The target is a Bacteroidota protein of the vicinal oxygen chelate (VOC) family. Its binding site combines a stretch of β-sheet with neighbouring loops and helical segments, a surface rich in tyrosine and proline.

Target sequence: MKLIPYLYFEGNCEEAIDYYRVIFEGNVPYKDFYGSAPMEVPEIYKYKILHCQLDFGNNSIMACDTFPGGKINNGNGIVLSVGFENEDRATNIFNNLAVGGRVTMPFEKQFWGAYLGQVTDRFGKIWMISTNLDS

The starting design is a 71-residue minibinder that meets this site with two helices and their connecting loop.

Starting sequence: NKESEKFRRYLRAAFHKMAQFEQNPVSEEGEKMLLSFVTSLIDAPEFEEVSEPEKKSLKKFKKKLEKLLAQ

In silico complex, binder last:
Amino acid sequence: MKLIPYLYFEGNCEEAIDYYRVIFEGNVPYKDFYGSAPMEVPEIYKYKILHCQLDFGNNSIMACDTFPGGKINNGNGIVLSVGFENEDRATNIFNNLAVGGRVTMPFEKQFWGAYLGQVTDRFGKIWMISTNLDS
Amino acid sequence: NKESEKFRRYLRAAFHKMAQFEQNPVSEEGEKMLLSFVTSLIDAPEFEEVSEPEKKSLKKFKKKLEKLLAQ
Repeated sequence: MKLIPYLYFEGNCEEAIDYYRVIFEGNVPYKDFYGSAPMEVPEIYKYKILHCQLDFGNNSIMACDTFPGGKINNGNGIVLSVGFENEDRATNIFNNLAVGGRVTMPFEKQFWGAYLGQVTDRFGKIWMISTNLDS
Repeated sequence: NKESEKFRRYLRAAFHKMAQFEQNPVSEEGEKMLLSFVTSLIDAPEFEEVSEPEKKSLKKFKKKLEKLLAQ
């Protein structure tokens, strides 16, 4: 059994996934455009993402752009938590996710020894980045 | 092969959109696009190899979209 988050975007999915691919040093095994699928698609939708996947470490996420008129509500009830063994890598990833975003918890060492921080990125997705000090 | 693999990805994408449709309404333009997509999958030669439950689900969803767009 595997859990795979599915992220929705309102037209900037490709930009977001490429950003995460670079940040997390990941790979996009497939990316299907609306314009390449067997459907009638207006010009402005040809390069929107029908469905794709991002792999990074032992994780996967799936993503798409909504069909025209589809709206998303990112809310505040889901946080994507990523743990790292290397503090410098975790700091770098947190800082990159924070570019154009909103830091809601500064990335700092906690009383139990781990670093922890939280950021809403520029795409409205919420990330928690931590270090694993007892490994 | 590549064409069969591509058809399966599109089929999966269509089922994801079907599952989400009630929770994530789209515009009339979005409904027309989705109808075009589902119709093309049903009419594709590869559709013959789709399971009967999946065939029924796609055909039912196509009729739902046709009904919405006829309003």

All structures and binding effects described here, however plausible, are computed rather than measured. Each trial makes substitutions in the current lead, the best binder so far, which is initially the starting design.

What V26F does to predicted binding is leave it about as it is. V26, in the binder's loop, rests against target F67. Phenylalanine keeps that contact and reaches target G70, but the added surface brings no clear benefit, and the substitution is not kept.

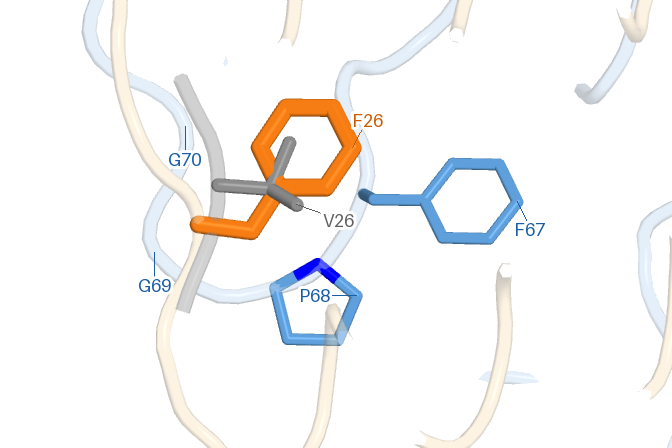
V26F beside target F67, P68, G69 and G70, with the old side chain gray, the new one orange and target residues blue. Only one of the repeated predictions is pictured each time, with dashes for its possible hydrogen bonds; only those that persist from model to model count as bonds in the text.

The L34V and S40K form of the binder is predicted to grip the target less tightly. On the second helix, valine retains leucine's contact with target F67. Lysine reaches target M39 but gives up serine's hydrogen bond to the backbone of target P38. Either substitution could be responsible, and both are dropped.

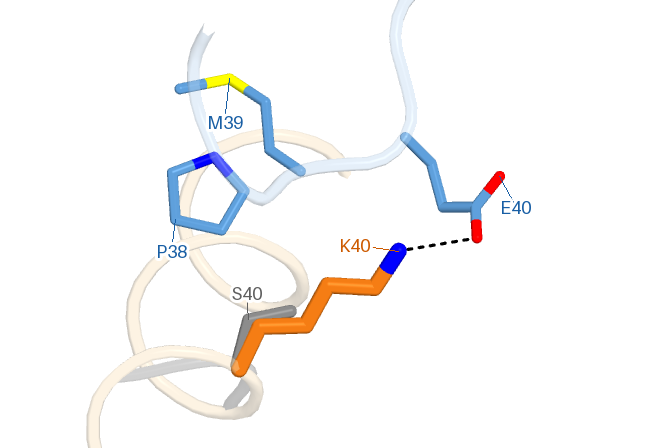
S40K with target P38, M39 and E40.

In the computational screen, S40V is predicted to weaken binding. Valine still touches target P38 but has no hydroxyl to bond with its backbone. That loss, with no new contact in return, may explain the decline, and serine stays.

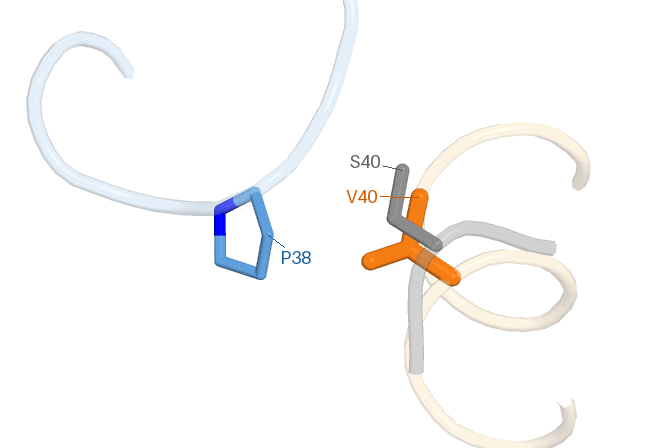
S40V with target P38.

Per the calculations, K2P with R12E appears to be neutral. Binder position 2 makes no lasting target contact in either form. Position 12 trades a glancing approach to target Y30 for equally faint ones to H51 and M62. Little seems to be at stake at either position, and the current lead stands.

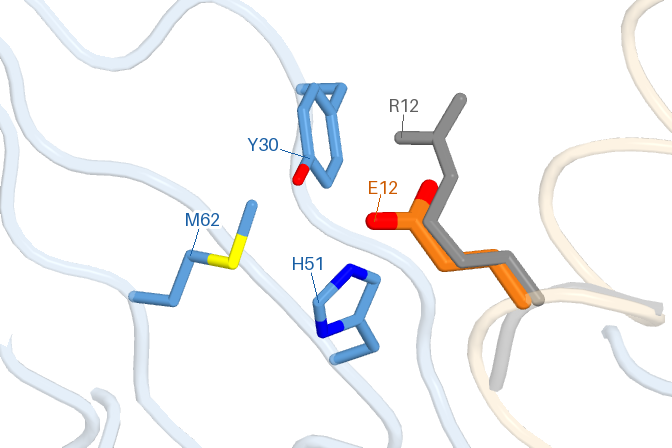
R12E with target Y30, H51 and M62.

Consider E29P. Relative to the current lead, predicted affinity is neither clearly raised nor lowered. Proline, early in the second helix, keeps contact with target P68 and adds P42. Other contacts form, but hydrogen bonds from binder S27 to target P68 and from binder Q20 to target Y8 disappear. Gains and losses may cancel, and proline is not adopted.

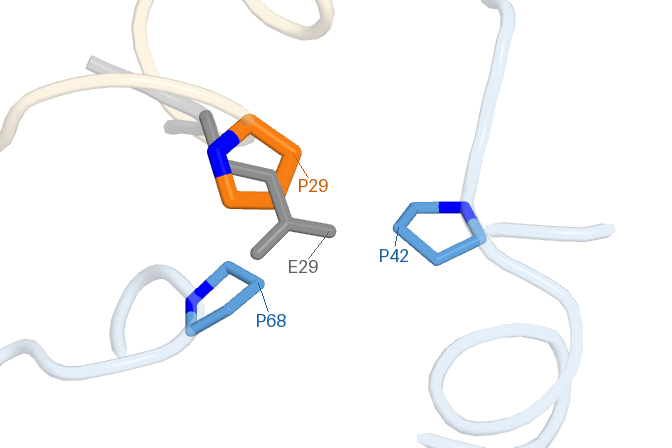
E29P with target P42 and P68.

S36L is likely, on the modelling, to be detrimental to binding. Binder S36 lies against target M39 and E40 and hydrogen-bonds to the E40 backbone. Leucine loses the bond and only grazes this loop, which suggests that a small polar group fits better. Serine is retained.

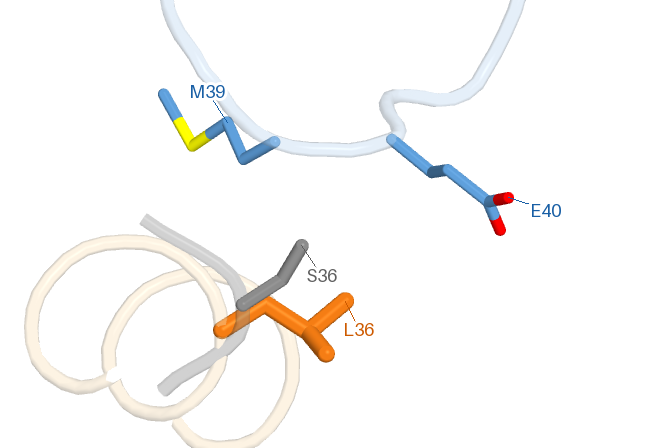
Binder S36L with target M39 and E40.

What Y10A and S40I together do to predicted binding is weaken it greatly. Y10, on the binder's first helix, covers target D32, A37 and P38 and hydrogen-bonds to the backbone of target S36. Alanine keeps only the P38 contact, while isoleucine forfeits the bond from binder position 40 to that proline's backbone. Removing the broad aromatic side chain is plausibly costly, but its share is not isolated. Both are discarded.

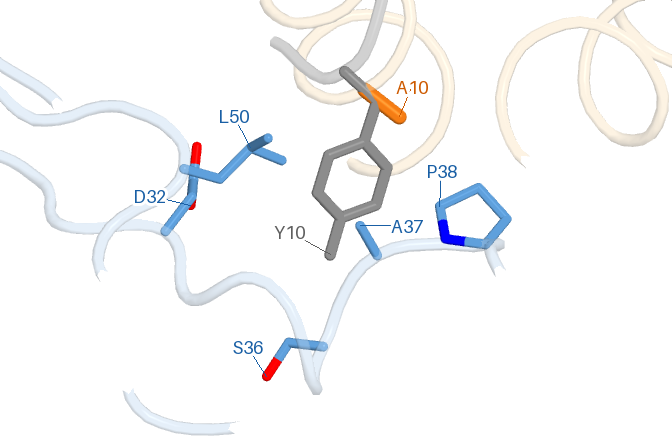
Y10A with target D32, S36, A37, P38 and L50.

The M33K form of the binder is expected to grip the target far less tightly. Binder M33 nestles among target Y34, P42, Y45, F67 and P68, where its flexible, nonpolar chain suits a pocket lined with rings. The lysine variant cannot be placed reliably on the target, perhaps because burying a charge there costs too much. Methionine stays.

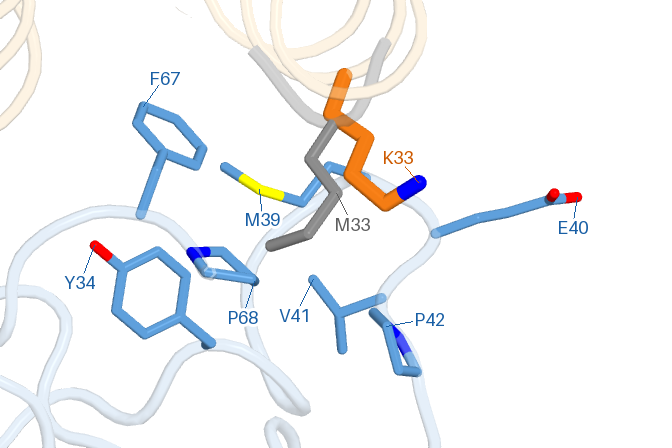
M33K with target Y34, M39, P42, F67 and P68.

In the screen, M33R with L34W is predicted to weaken binding severely. Again no dependable bound arrangement emerges, so the new contacts are unknown. The result fits a pocket that disfavors charge, although tryptophan's bulk beside target F67 could contribute. Neither is kept.

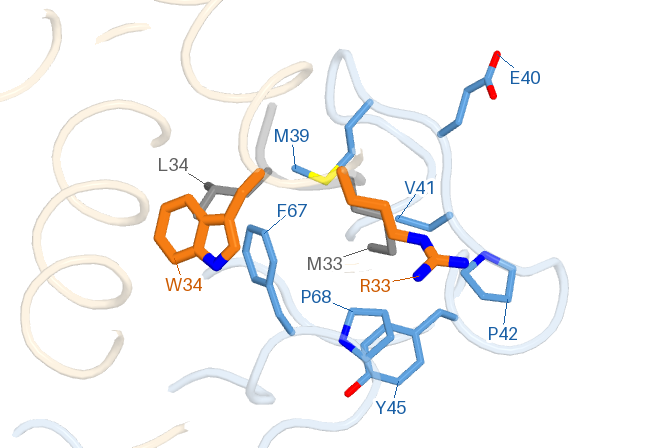
M33R and L34W with target M39, P42, Y45, F67 and P68.

Per the calculations, L34V with F37Y appears to compromise binding. Valine still meets target F67, and tyrosine, like phenylalanine, meets target P38, M39 and L50, so the contacts do not explain the loss. A hydroxyl in nonpolar surroundings is one possible cause, and valine, now part of two unfavorable pairs, is another. The current lead stands.

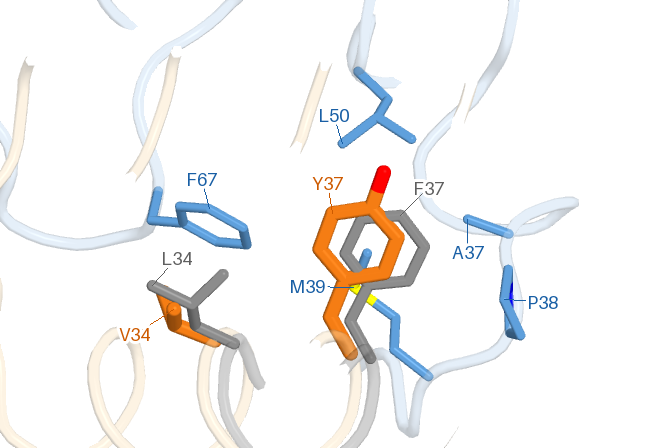
F37Y and L34V with target A37, P38, M39, L50 and F67.

Consider S40L. Computed affinity stays about level with the current lead. Leucine loses the hydrogen bond to target P38 but extends to M39, so the bond is evidently replaceable. Nonpolar contact may compensate here, whereas valine and isoleucine do not reach target M39 and suit helices less well, and lysine reaches it but carries a charge. With no clear gain, serine remains.

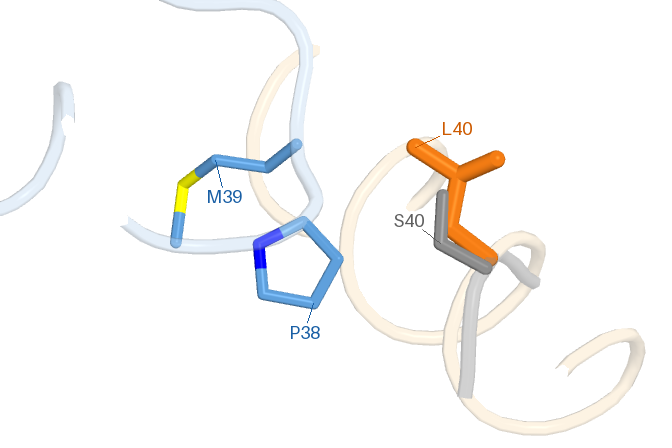
S40L with target P38 and M39.

R12E with S27N is likely to be neutral for modelled binding. Glutamate again only skims the target. In the binder's loop, asparagine preserves the backbone-to-backbone hydrogen bond with target P68 and replaces serine's side-chain bond with close contact against P68 and G69. The exchange looks even and is not carried forward.

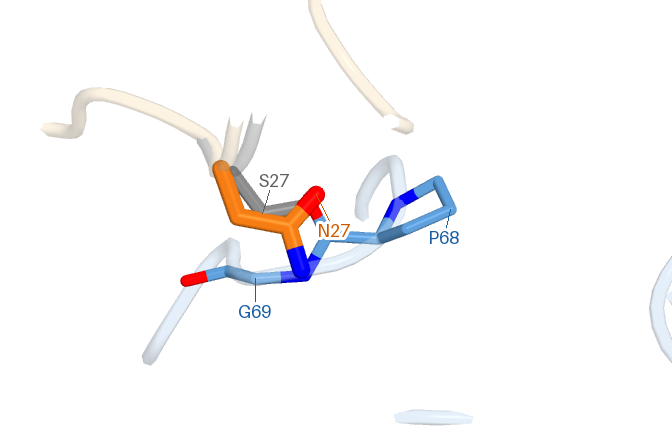
S27N with target P68 and G69.

What R12M and E29F do to predicted binding is leave it essentially unchanged. Methionine settles against target H51, and phenylalanine touches target P42 as well as P68. Binder H16 and N24 also gain hydrogen bonds. The contacts do not reveal why this fuller interface fares no better, and the pair is set aside.

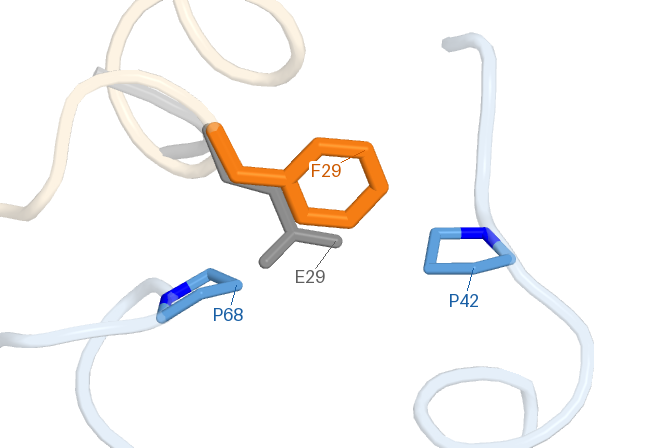
E29F with target P42 and P68.

The S27F form of the binder is predicted to hold the target less tightly. Both the backbone and side-chain hydrogen bonds to target P68 vanish, and the ring merely brushes G69. Binder M33 also loses touch with target Y45. Since asparagine keeps the backbone bond, the bulkier ring may be displacing the loop. Serine is retained.

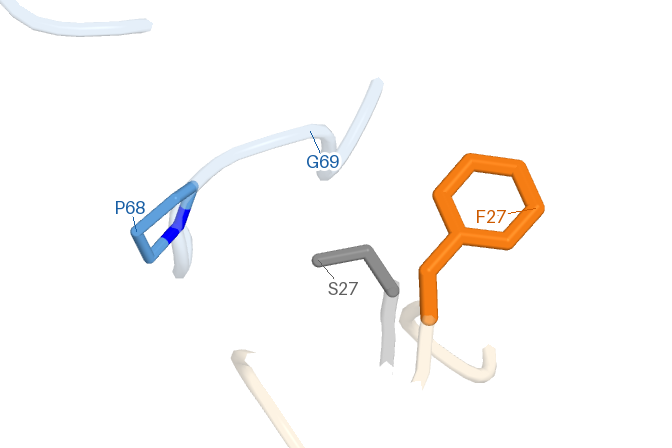
S27F with target P68 and G69.

In the screen, K17H with L34F is predicted to strengthen binding. Binder K17 touches only target F67, whereas histidine also meets C64 and hydrogen-bonds to the backbone of L50 in the target's sheet. Phenylalanine at binder position 34 gives target F67 an aromatic partner. Nearby, the backbone of binder H16 takes over from Q20 in bonding to target Y8. Histidine's compact polar ring and the aromatic pairing may both help, but neither is tested alone. This design becomes the current lead.

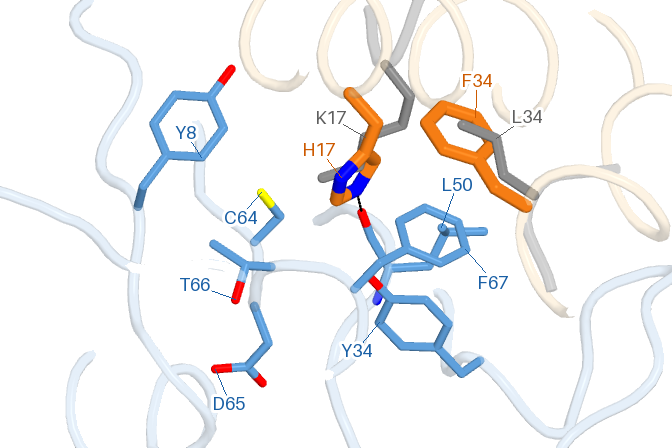
K17H and L34F with target Y8, Y34, L50, C64 and F67.

Per the calculations, Q20F appears to boost binding. In the current lead, binder Q20 leans on target Y8 without a hydrogen bond. Phenylalanine keeps that contact and spreads to target T66, G70 and I72, probably filling space between strand and loop at little polar cost. Q20F joins K17H and L34F in the current lead.

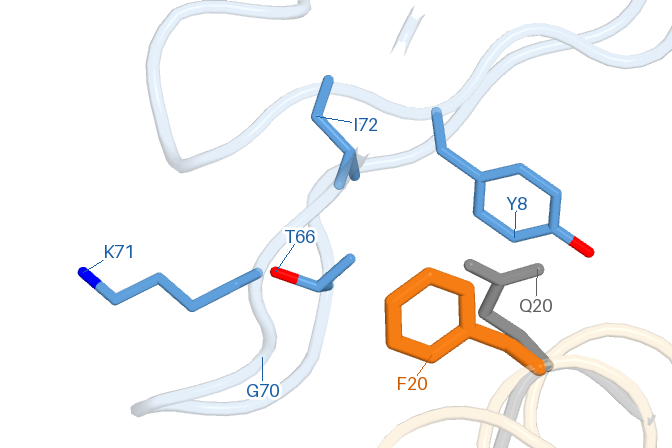
Q20F with target Y8, T66, G70, K71 and I72.

Consider K6R. Predicted affinity is much the same as that of the current lead. Neither side chain engages the target steadily, and the positive charge is conserved. Binder R12 gains contact with target H51 to no evident effect, and the substitution is not kept.

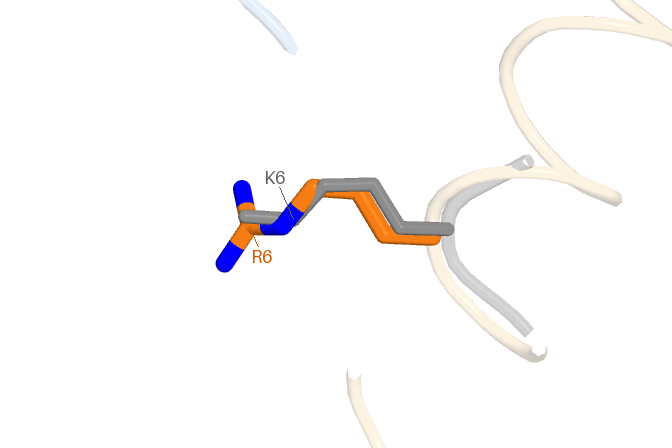
K6R, with no target residue close enough to be drawn.

The best design overall carries K17H, Q20F and L34F. It is predicted to bind far better than the starting design, and its interface is modelled with confidence.

Final sequence: NKESEKFRRYLRAAFHHMAFFEQNPVSEEGEKMFLSFVTSLIDAPEFEEVSEPEKKSLKKFKKKLEKLLAQ

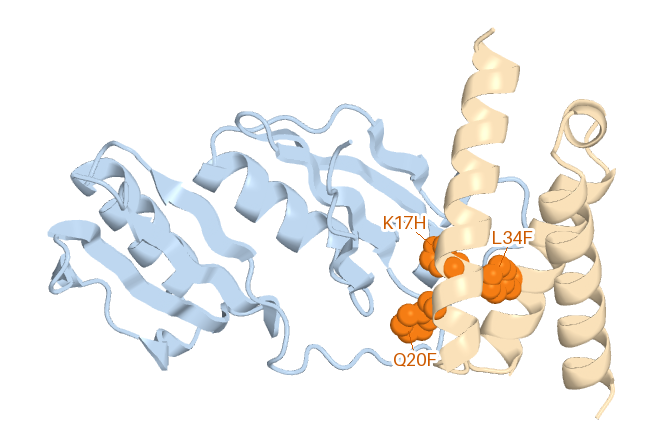
The final complex, with the target pale blue, the binder pale orange and the side chains from K17H, Q20F and L34F as orange spheres.

The predictions favor a binder that brings nonpolar and aromatic side chains to the target's rings and hydrogen bonds to its exposed backbone. On the second helix, this means methionine at 33 in the pocket around target Y34 and F67, with phenylalanines at 34 and 37. On the first helix, it means an aromatic ring at 20 between target Y8 and I72, histidine at 17 beside the sheet, and tyrosine at 10 over target P38. The evidence for binder positions 10, 17, 34 and 37 comes only from paired substitutions.

Small polar residues suit binder positions 27, 36 and 40, where they bond to the backbone of the target's loops, although leucine is tolerated at 40. The predictions disfavor positive charge at 33, bulky nonpolar groups at 27 or 36, and β-branching at 40. The substitutions tried at binder positions 2, 6, 12, 26 and 29 make little difference to predicted binding, even when they add contacts.